Student: What is the target, and how does the starting design sit on it?

The target sequence: MTAELPPPDAQFEELLRFLRQLATEVLGDAEAARLWLRTPLPGLDSQAPIDLLDSRAGFDRVRNSLLRQAKGMY

The starting antibody Fv: VH: EVQLVQSGAEVKKPGESLKISCKGSGYGSTLKYVGWVRQMPGKGLEWMGFIIPGWSYTNYAPSFQGQVTISADKSISTAYLQWSSLKASDTAMYYCARLKGIEYGRDLASWGQGTLVTVSS VL: DIQMTQSPSSLSASVGDRVTITCRASQSIYDDLAWYQQKPGKAPKLLIYAASNLQSGVPSRFSGSGSGTDFTLTISSLQPEDFATYYCQQGDTPPFTFGQGTKVEIK

Here is the predicted structure of the unmutated complex.
Amino acid sequence: MTAELPPPDAQFEELLRFLRQLATEVLGDAEAARLWLRTPLPGLDSQAPIDLLDSRAGFDRVRNSLLRQAKGMY
Amino acid sequence: EVQLVQSGAEVKKPGESLKISCKGSGYGSTLKYVGWVRQMPGKGLEWMGFIIPGWSYTNYAPSFQGQVTISADKSISTAYLQWSSLKASDTAMYYCARLKGIEYGRDLASWGQGTLVTVSS
Amino acid sequence: DIQMTQSPSSLSASVGDRVTITCRASQSIYDDLAWYQQKPGKAPKLLIYAASNLQSGVPSRFSGSGSGTDFTLTISSLQPEDFATYYCQQGDTPPFTFGQGTKVEIK
Repeated sequence: MTAELPPPDAQFEELLRFLRQLATEVLGDAEAARLWLRTPLPGLDSQAPIDLLDSRAGFDRVRNSLLRQAKGMY
Repeated sequence: EVQLVQSGAEVKKPGESLKISCKGSGYGSTLKYVGWVRQMPGKGLEWMGFIIPGWSYTNYAPSFQGQVTISADKSISTAYLQWSSLKASDTAMYYCARLKGIEYGRDLASWGQGTLVTVSS
Repeated sequence: DIQMTQSPSSLSASVGDRVTITCRASQSIYDDLAWYQQKPGKAPKLLIYAASNLQSGVPSRFSGSGSGTDFTLTISSLQPEDFATYYCQQGDTPPFTFGQGTKVEIK
């Protein structure tokens, strides 16, 4: 199942659920997604994705990083 | 490196309102995520809930939902815990602690010193 | 809510003893488990995060292990300053519940 983008006015919990679902689909399973969220990434200025989720801008950066990985995997 | 300084002890009567504060200072003083913990006299630690000021998002433990209000003012790096009508059973030590993202357990390395609230008739 | 059950509720031990405290979660929390030490009149102090990572400044006699539902805090050689109450806390799913605590008394 491919995760659908949340609506533009989605609240924090809805966005977090979307992101976890997307990561699980992109990375293959929930444990891989969990690890990825906690791993510092060069494309995020060596910050872990989970450390950026305190704002909508940070969420958007993380989502876009994950989508780029999904695109590169194909 | 982040220091959390809480407001001073309070002695109140049942039915009174109260708002206590938790101010971040020092390196990285921005409050990304702030949690609140209650400890009743002689008892263990109880998770009350947290706030993410960047989302204006608050999450409450079920037993505290509707009993307290957690809020923040980003412009002064301060989080708040508030009661509209105190009860004697609210007598406790209250701690704030800084959370880092979804990896919450790692980031409770920064705790405020505690605010003792005493409610007696 | 995820229930966190610590065992034992209290213990007495001598300086130099190996002390083991366990924490059980009612469902998998993977490795999102922290351990705290609290001395009377003080705020809790983080000892272990992510089940097994020693927090900076914490003596190496403290260690943590486990994943899923069963976790252990170990003090390899108990010291007089280790008199305290110890708490586990899960960080997987809000509310981030604590265990009920384990009081360690030095003989």

Tutor: The target is an antitoxin Xre/MbcA/ParS toxin-binding domain-containing protein from Deinococcus radiomollis, possibly just one domain of it. The structures and binding effects here are all computed, and none has been tested experimentally. Numbering runs sequentially along each chain, and antibody residues are labelled heavy or light.

Heavy CDR-H2 lies against the target's Phe12, Glu13 and the loop around Asp54. In CDR-H1, heavy Lys32 and Tyr33 hydrogen-bond to the target backbone at Asp51 and Leu53. Heavy Glu103 pairs with target Arg38, while light Asp31 and Asp32 form salt bridges in the target's Arg34 and Arg38 patch.

Student: What happens with heavy Trp55 to Tyr?

Tutor: The calculation disfavors it. This CDR-H2 tryptophan rests against target Phe12, Leu15, Asp54, Ser55 and Arg56 and hydrogen-bonds to the Leu53 backbone. Tyrosine yields no reliable pose, perhaps because its smaller ring cannot reproduce that fit.

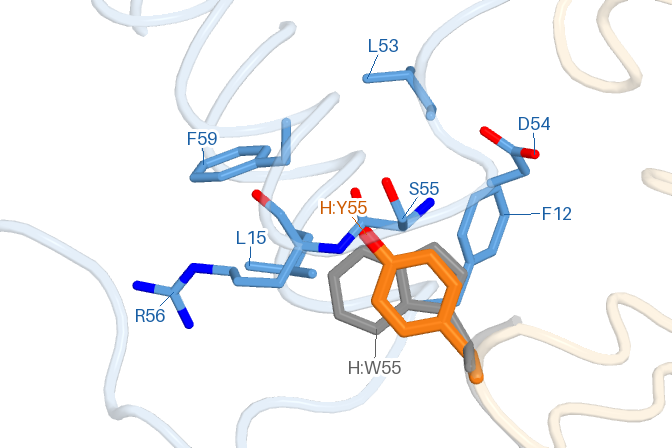
Heavy Trp55 to Tyr near target Phe12, Leu15 and Leu53, with the old side chain gray, the new one orange and target residues blue. The close-ups each come from a single predicted structure, whose polar contacts are dashed; the text counts only contacts that most of the models share.

Student: And heavy Tyr57 to Met?

Tutor: That variant is predicted to bind more weakly. The tyrosine, also in CDR-H2, lies against target Phe12 and hydrogen-bonds to Glu13. Methionine has neither ring nor hydroxyl, and the modelled placement becomes uncertain.

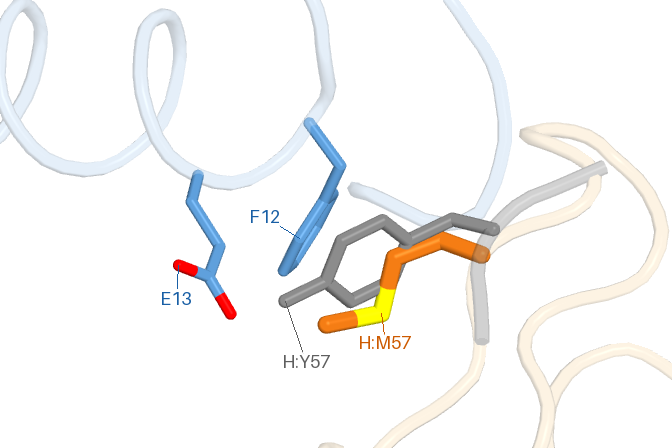
Heavy Tyr57 to Met beside target Phe12 and Glu13.

Student: What about heavy Tyr33 to Ala, Lys100 to Arg, Ile102 to Val and Glu103 to Asp together?

Tutor: The combination is favored and becomes the working design. The pose shifts, and heavy positions 33 and 100 lose their steady contacts. In CDR-H3, heavy Val102 settles against target Phe12 and Leu53, whereas isoleucine only grazed Ile50. Heavy Asp103 pairs with target Arg20 and touches Leu16, leaving Arg38 and Ile50. Heavy Tyr104 gains contact with target Arg20, Arg34 and Leu37. No single mutation can take the credit.

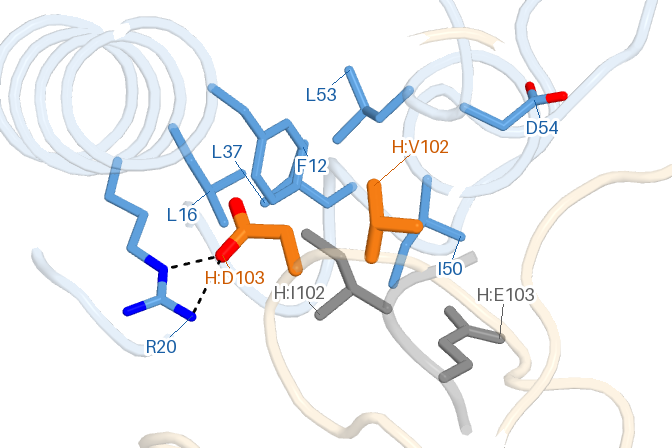
Heavy Ile102 to Val and Glu103 to Asp, with target Phe12, Leu16, Arg20 and Leu53.

Student: Suppose we combine heavy Lys32 to Asn, Ile52 to Ala and Tyr57 to Leu with light Tyr49 to Asp?

Tutor: Predicted binding is much weaker, with no dependable pose. The original heavy residues engage target Asp51, Asp54, Phe12 and Glu13, while light Tyr49, in the framework, has no steady contact at this stage. Disturbing several supports together may be too much, but their effects cannot be separated.

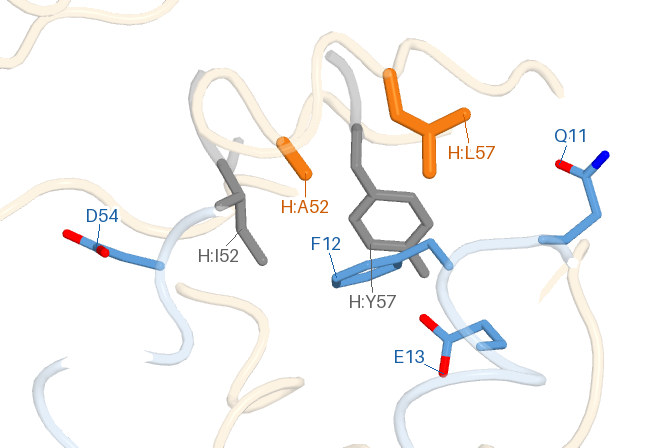
Heavy Tyr57 to Leu and Ile52 to Ala near target Phe12, Glu13 and Asp54.

Student: What if heavy Asp103 goes back to Glu?

Tutor: The reversal is disfavored. Glutamate keeps the salt bridge to target Arg20 and adds contact with Leu53, and heavy Tyr104 gains a hydrogen bond to Arg20. However, heavy Lys32 loses its bond to the target's Asp51 backbone. The longer side chain may nudge the interface out of register.

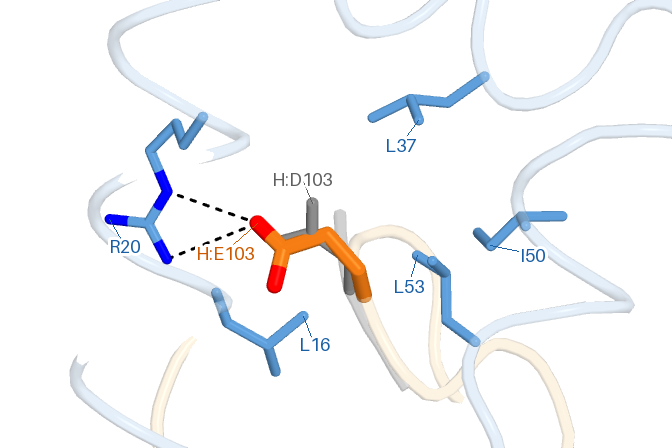
Heavy Asp103 to Glu among target Leu16, Arg20 and Leu53.

Student: How does heavy Gly54 to Leu fare?

Tutor: It is strongly disfavored. This CDR-H2 glycine just brushes target Asp54 and Ser55, and leucine leaves the pose unresolved. There may be too little room, or the loop may need a backbone shape that glycine adopts easily.

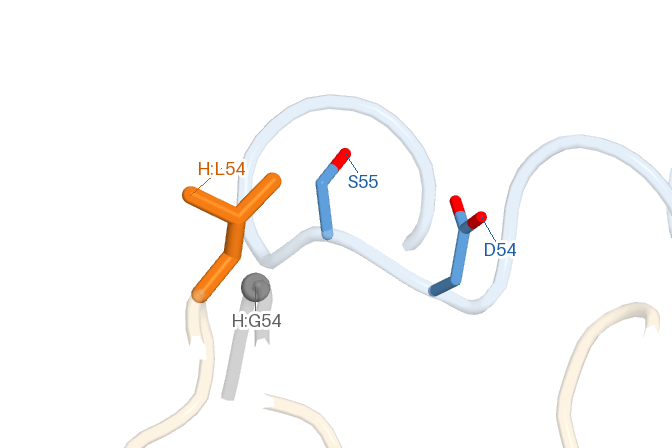
Heavy Gly54 to Leu beside target Asp54 and Ser55.

Student: And light Phe96 to Leu?

Tutor: This variant is predicted to bind more tightly, so it is carried forward. Neither side chain at this CDR-L3 position steadily touches the target, so the contacts don't explain the gain.

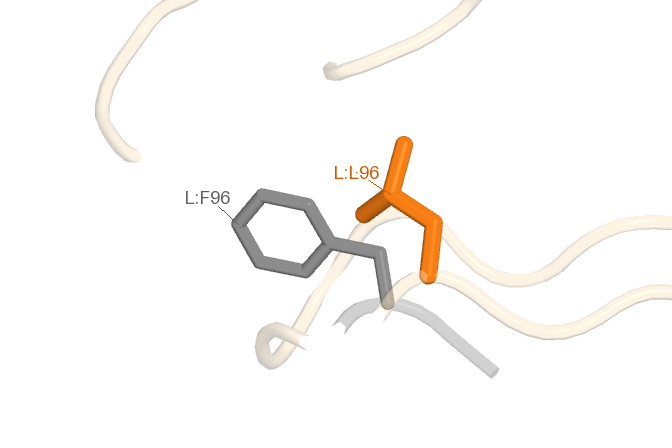
Light Phe96 to Leu, with no target residue close enough to draw.

Student: What does heavy Tyr57 to Phe do?

Tutor: It weakens predicted binding. The ring still meets target Phe12 and Glu13, but the hydrogen bond to Glu13 and a contact with Asp9 disappear. That suggests the hydroxyl matters.

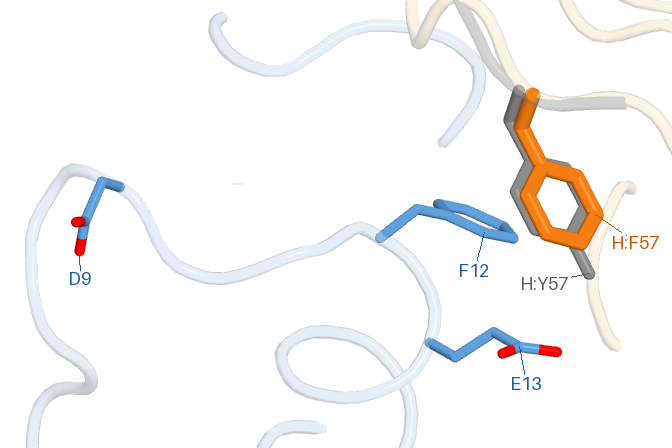
Heavy Tyr57 to Phe with target Asp9, Phe12 and Glu13.

Student: And heavy Tyr57 to Lys?

Tutor: The calculation disfavors that too. Lysine forms a salt bridge with target Glu13 and still touches Phe12, but loses Asp9. Light Asp32 and Ala50 also pick up target Arg38. Charge pairing apparently cannot replace a ring and hydroxyl together.

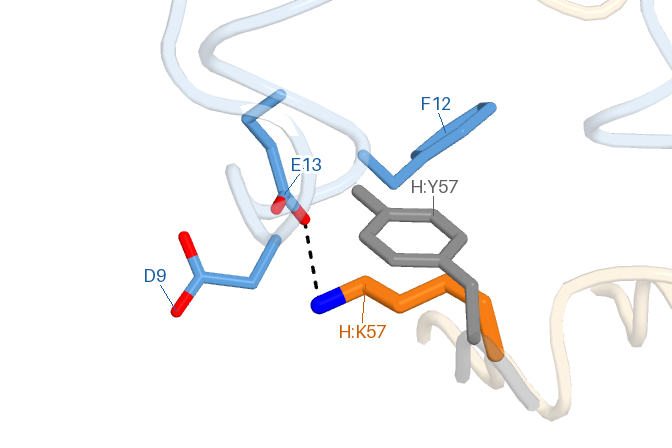
Heavy Tyr57 to Lys with target Asp9, Phe12 and Glu13.

Student: What about heavy Asp107 to Glu?

Tutor: It is predicted to bind much more tightly and joins the working design. Aspartate at this CDR-H3 position has no steady contact, while glutamate, one carbon longer, reaches target Arg38 for a salt bridge. Heavy Tyr104 now hydrogen-bonds to Arg38, and heavy Arg100 pairs with target Asp51. Heavy Arg106 no longer sits near the like-charged target Arg20. Heavy Arg100 does approach Arg38, but the new acid plausibly offsets that repulsion.

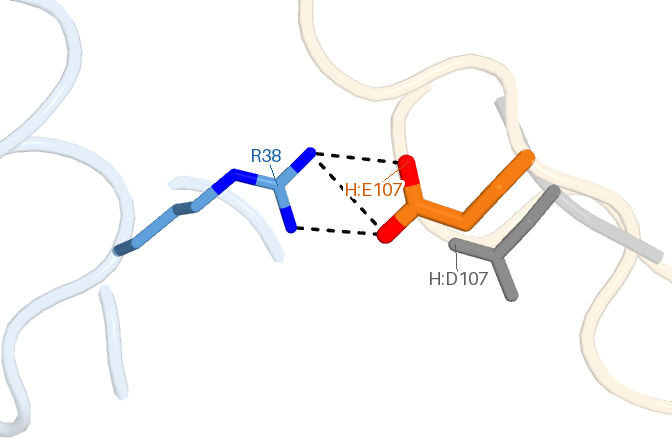
Heavy Asp107 to Glu beside target Arg38.

Student: How about heavy Tyr104 to Met?

Tutor: Weaker binding is predicted. Methionine keeps tyrosine's contacts with target Arg34, Leu37, Arg38 and Ile50 and adds Arg20, but the hydrogen bond to Arg38 goes. Heavy Asp103 also trades its salt bridge with target Arg20 for a backbone hydrogen bond. The lost polar interactions probably outweigh the additions.

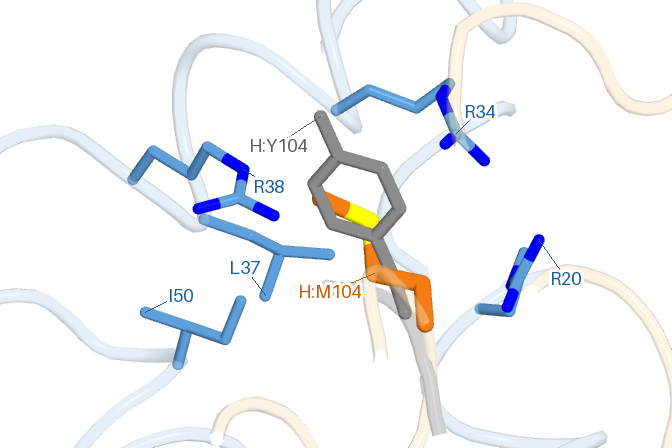
Heavy Tyr104 to Met among target Arg20, Arg34, Leu37, Arg38 and Ile50.

Student: And light Tyr30 to His?

Tutor: The calculation strongly disfavors it. In CDR-L1, histidine keeps tyrosine's contact with target Arg34 and even adds a hydrogen bond. Yet heavy Tyr104 shifts toward target Arg20, losing Arg38 and Ile50. That rearrangement may cost more than the local bond and new backbone bonds elsewhere return.

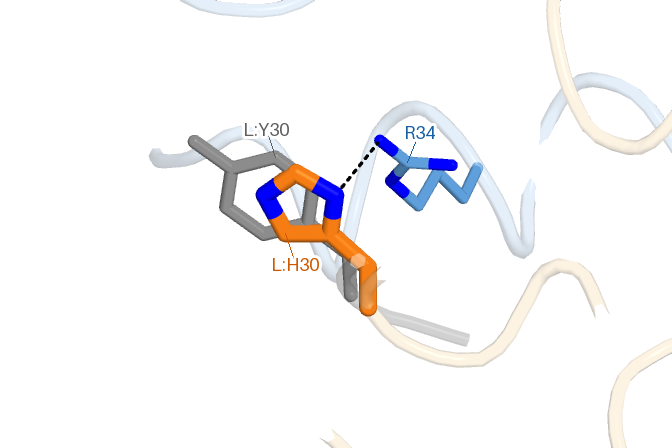
Light Tyr30 to His beside target Arg34.

Student: What comes of heavy Ile52 to Val?

Tutor: Predicted binding is essentially unchanged, and the working design keeps isoleucine. In CDR-H2, valine still touches target Asp54 but no longer reaches Phe12, so that particular contact seems dispensable.

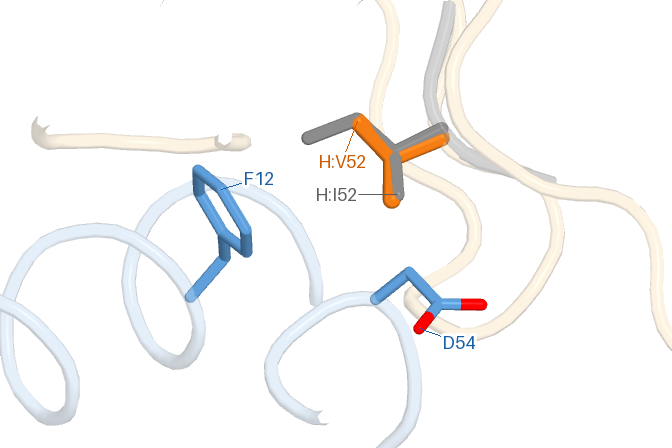
Heavy Ile52 to Val near target Phe12 and Asp54.

Student: What about heavy Asp103 to Glu, now that heavy Glu107 is present?

Tutor: Again it is disfavored. Both acids touch target Leu16 and pair with Arg20, but with glutamate, heavy Tyr104 leaves target Arg38 and Ile50 for Arg20. In both settings, the extra length seems to disturb other contacts.

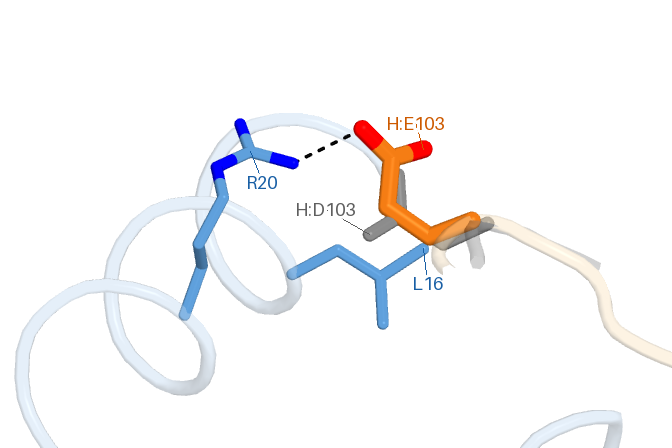
Heavy Asp103 to Glu with target Leu16 and Arg20.

Student: And heavy Gly105 to Ile?

Tutor: This variant is predicted to bind far more weakly. Isoleucine presses against target Arg38 and Ile50, which the CDR-H3 glycine only skims. Meanwhile heavy Tyr104 loses Arg38, and heavy Lys32 loses target Asp54. The added bulk probably displaces more useful interactions.

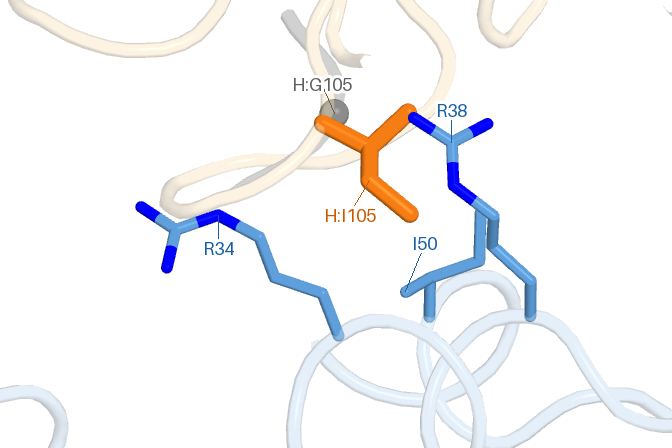
Heavy Gly105 to Ile near target Arg34, Arg38 and Ile50.

Student: How does heavy Gly54 to Thr compare?

Tutor: It is disfavored relative to the working design. Threonine hydrogen-bonds to the target's Asp54 backbone and touches Ser55. However, heavy Tyr104 loses target Arg38 and Ile50, and heavy Arg106 approaches the like-charged target Arg20. As with leucine, a side chain here may upset the fit.

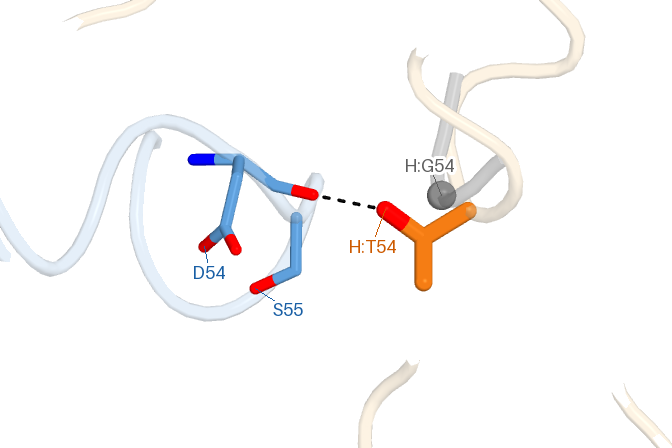
Heavy Gly54 to Thr beside target Asp54 and Ser55.

Student: And heavy Trp55 to Thr?

Tutor: Much weaker binding is predicted, and no trustworthy pose emerges. The tryptophan now reaches target Phe59 as well as its earlier partners. Threonine is presumably far too small to cover that surface.

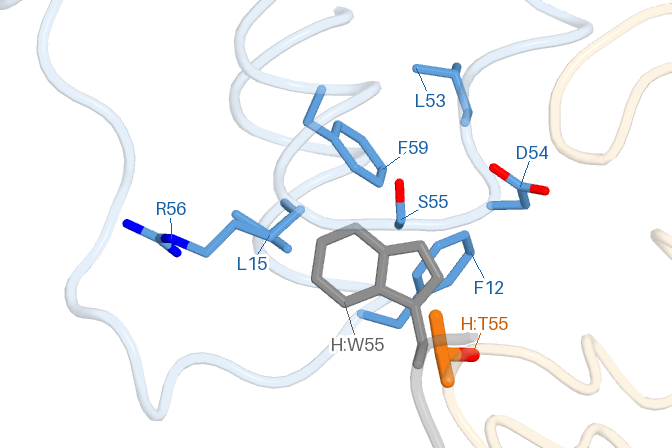
Heavy Trp55 to Thr amid target Phe12, Leu15, Leu53, Arg56 and Phe59.

Student: Which design comes out best overall?

Tutor: The one carrying heavy Tyr33 to Ala, Lys100 to Arg, Ile102 to Val, Glu103 to Asp and Asp107 to Glu, plus light Phe96 to Leu. It is predicted to bind much more tightly than the starting design, with a confidently modelled interface.

Its sequence: VH: EVQLVQSGAEVKKPGESLKISCKGSGYGSTLKAVGWVRQMPGKGLEWMGFIIPGWSYTNYAPSFQGQVTISADKSISTAYLQWSSLKASDTAMYYCARLRGVDYGRELASWGQGTLVTVSS VL: DIQMTQSPSSLSASVGDRVTITCRASQSIYDDLAWYQQKPGKAPKLLIYAASNLQSGVPSRFSGSGSGTDFTLTISSLQPEDFATYYCQQGDTPPLTFGQGTKVEIK

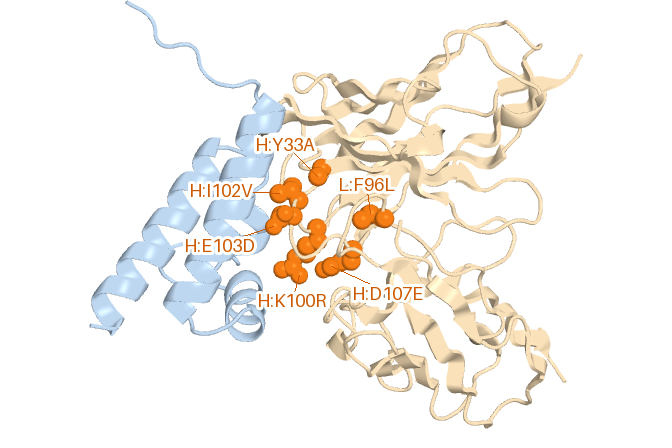
The whole final complex, with the target pale blue, the binder pale orange and side chains that differ from the start as orange spheres.

Student: So what does this target want from a binder?

Tutor: The predictions favor aromatic anchors supported by acids of the appropriate length. Heavy Trp55 covers the target surface around Phe12, Leu15 and Phe59, and heavy Tyr57 supplies a ring for Phe12 and a hydroxyl for Glu13. Heavy Tyr104 and light Tyr30 lie against the target's Arg34 region. Target Arg20 suits the short heavy Asp103, whereas Arg38 suits the longer heavy Glu107. Heavy Lys32, Arg100 and Val102 engage the target stretch from Ile50 to Asp54, though none is changed on its own, and heavy position 52 accepts isoleucine or valine.

The calculations argue against replacing those aromatics, adding bulk at heavy Gly54 or Gly105, and gaining a local contact at the cost of heavy Tyr104's hold on target Arg38.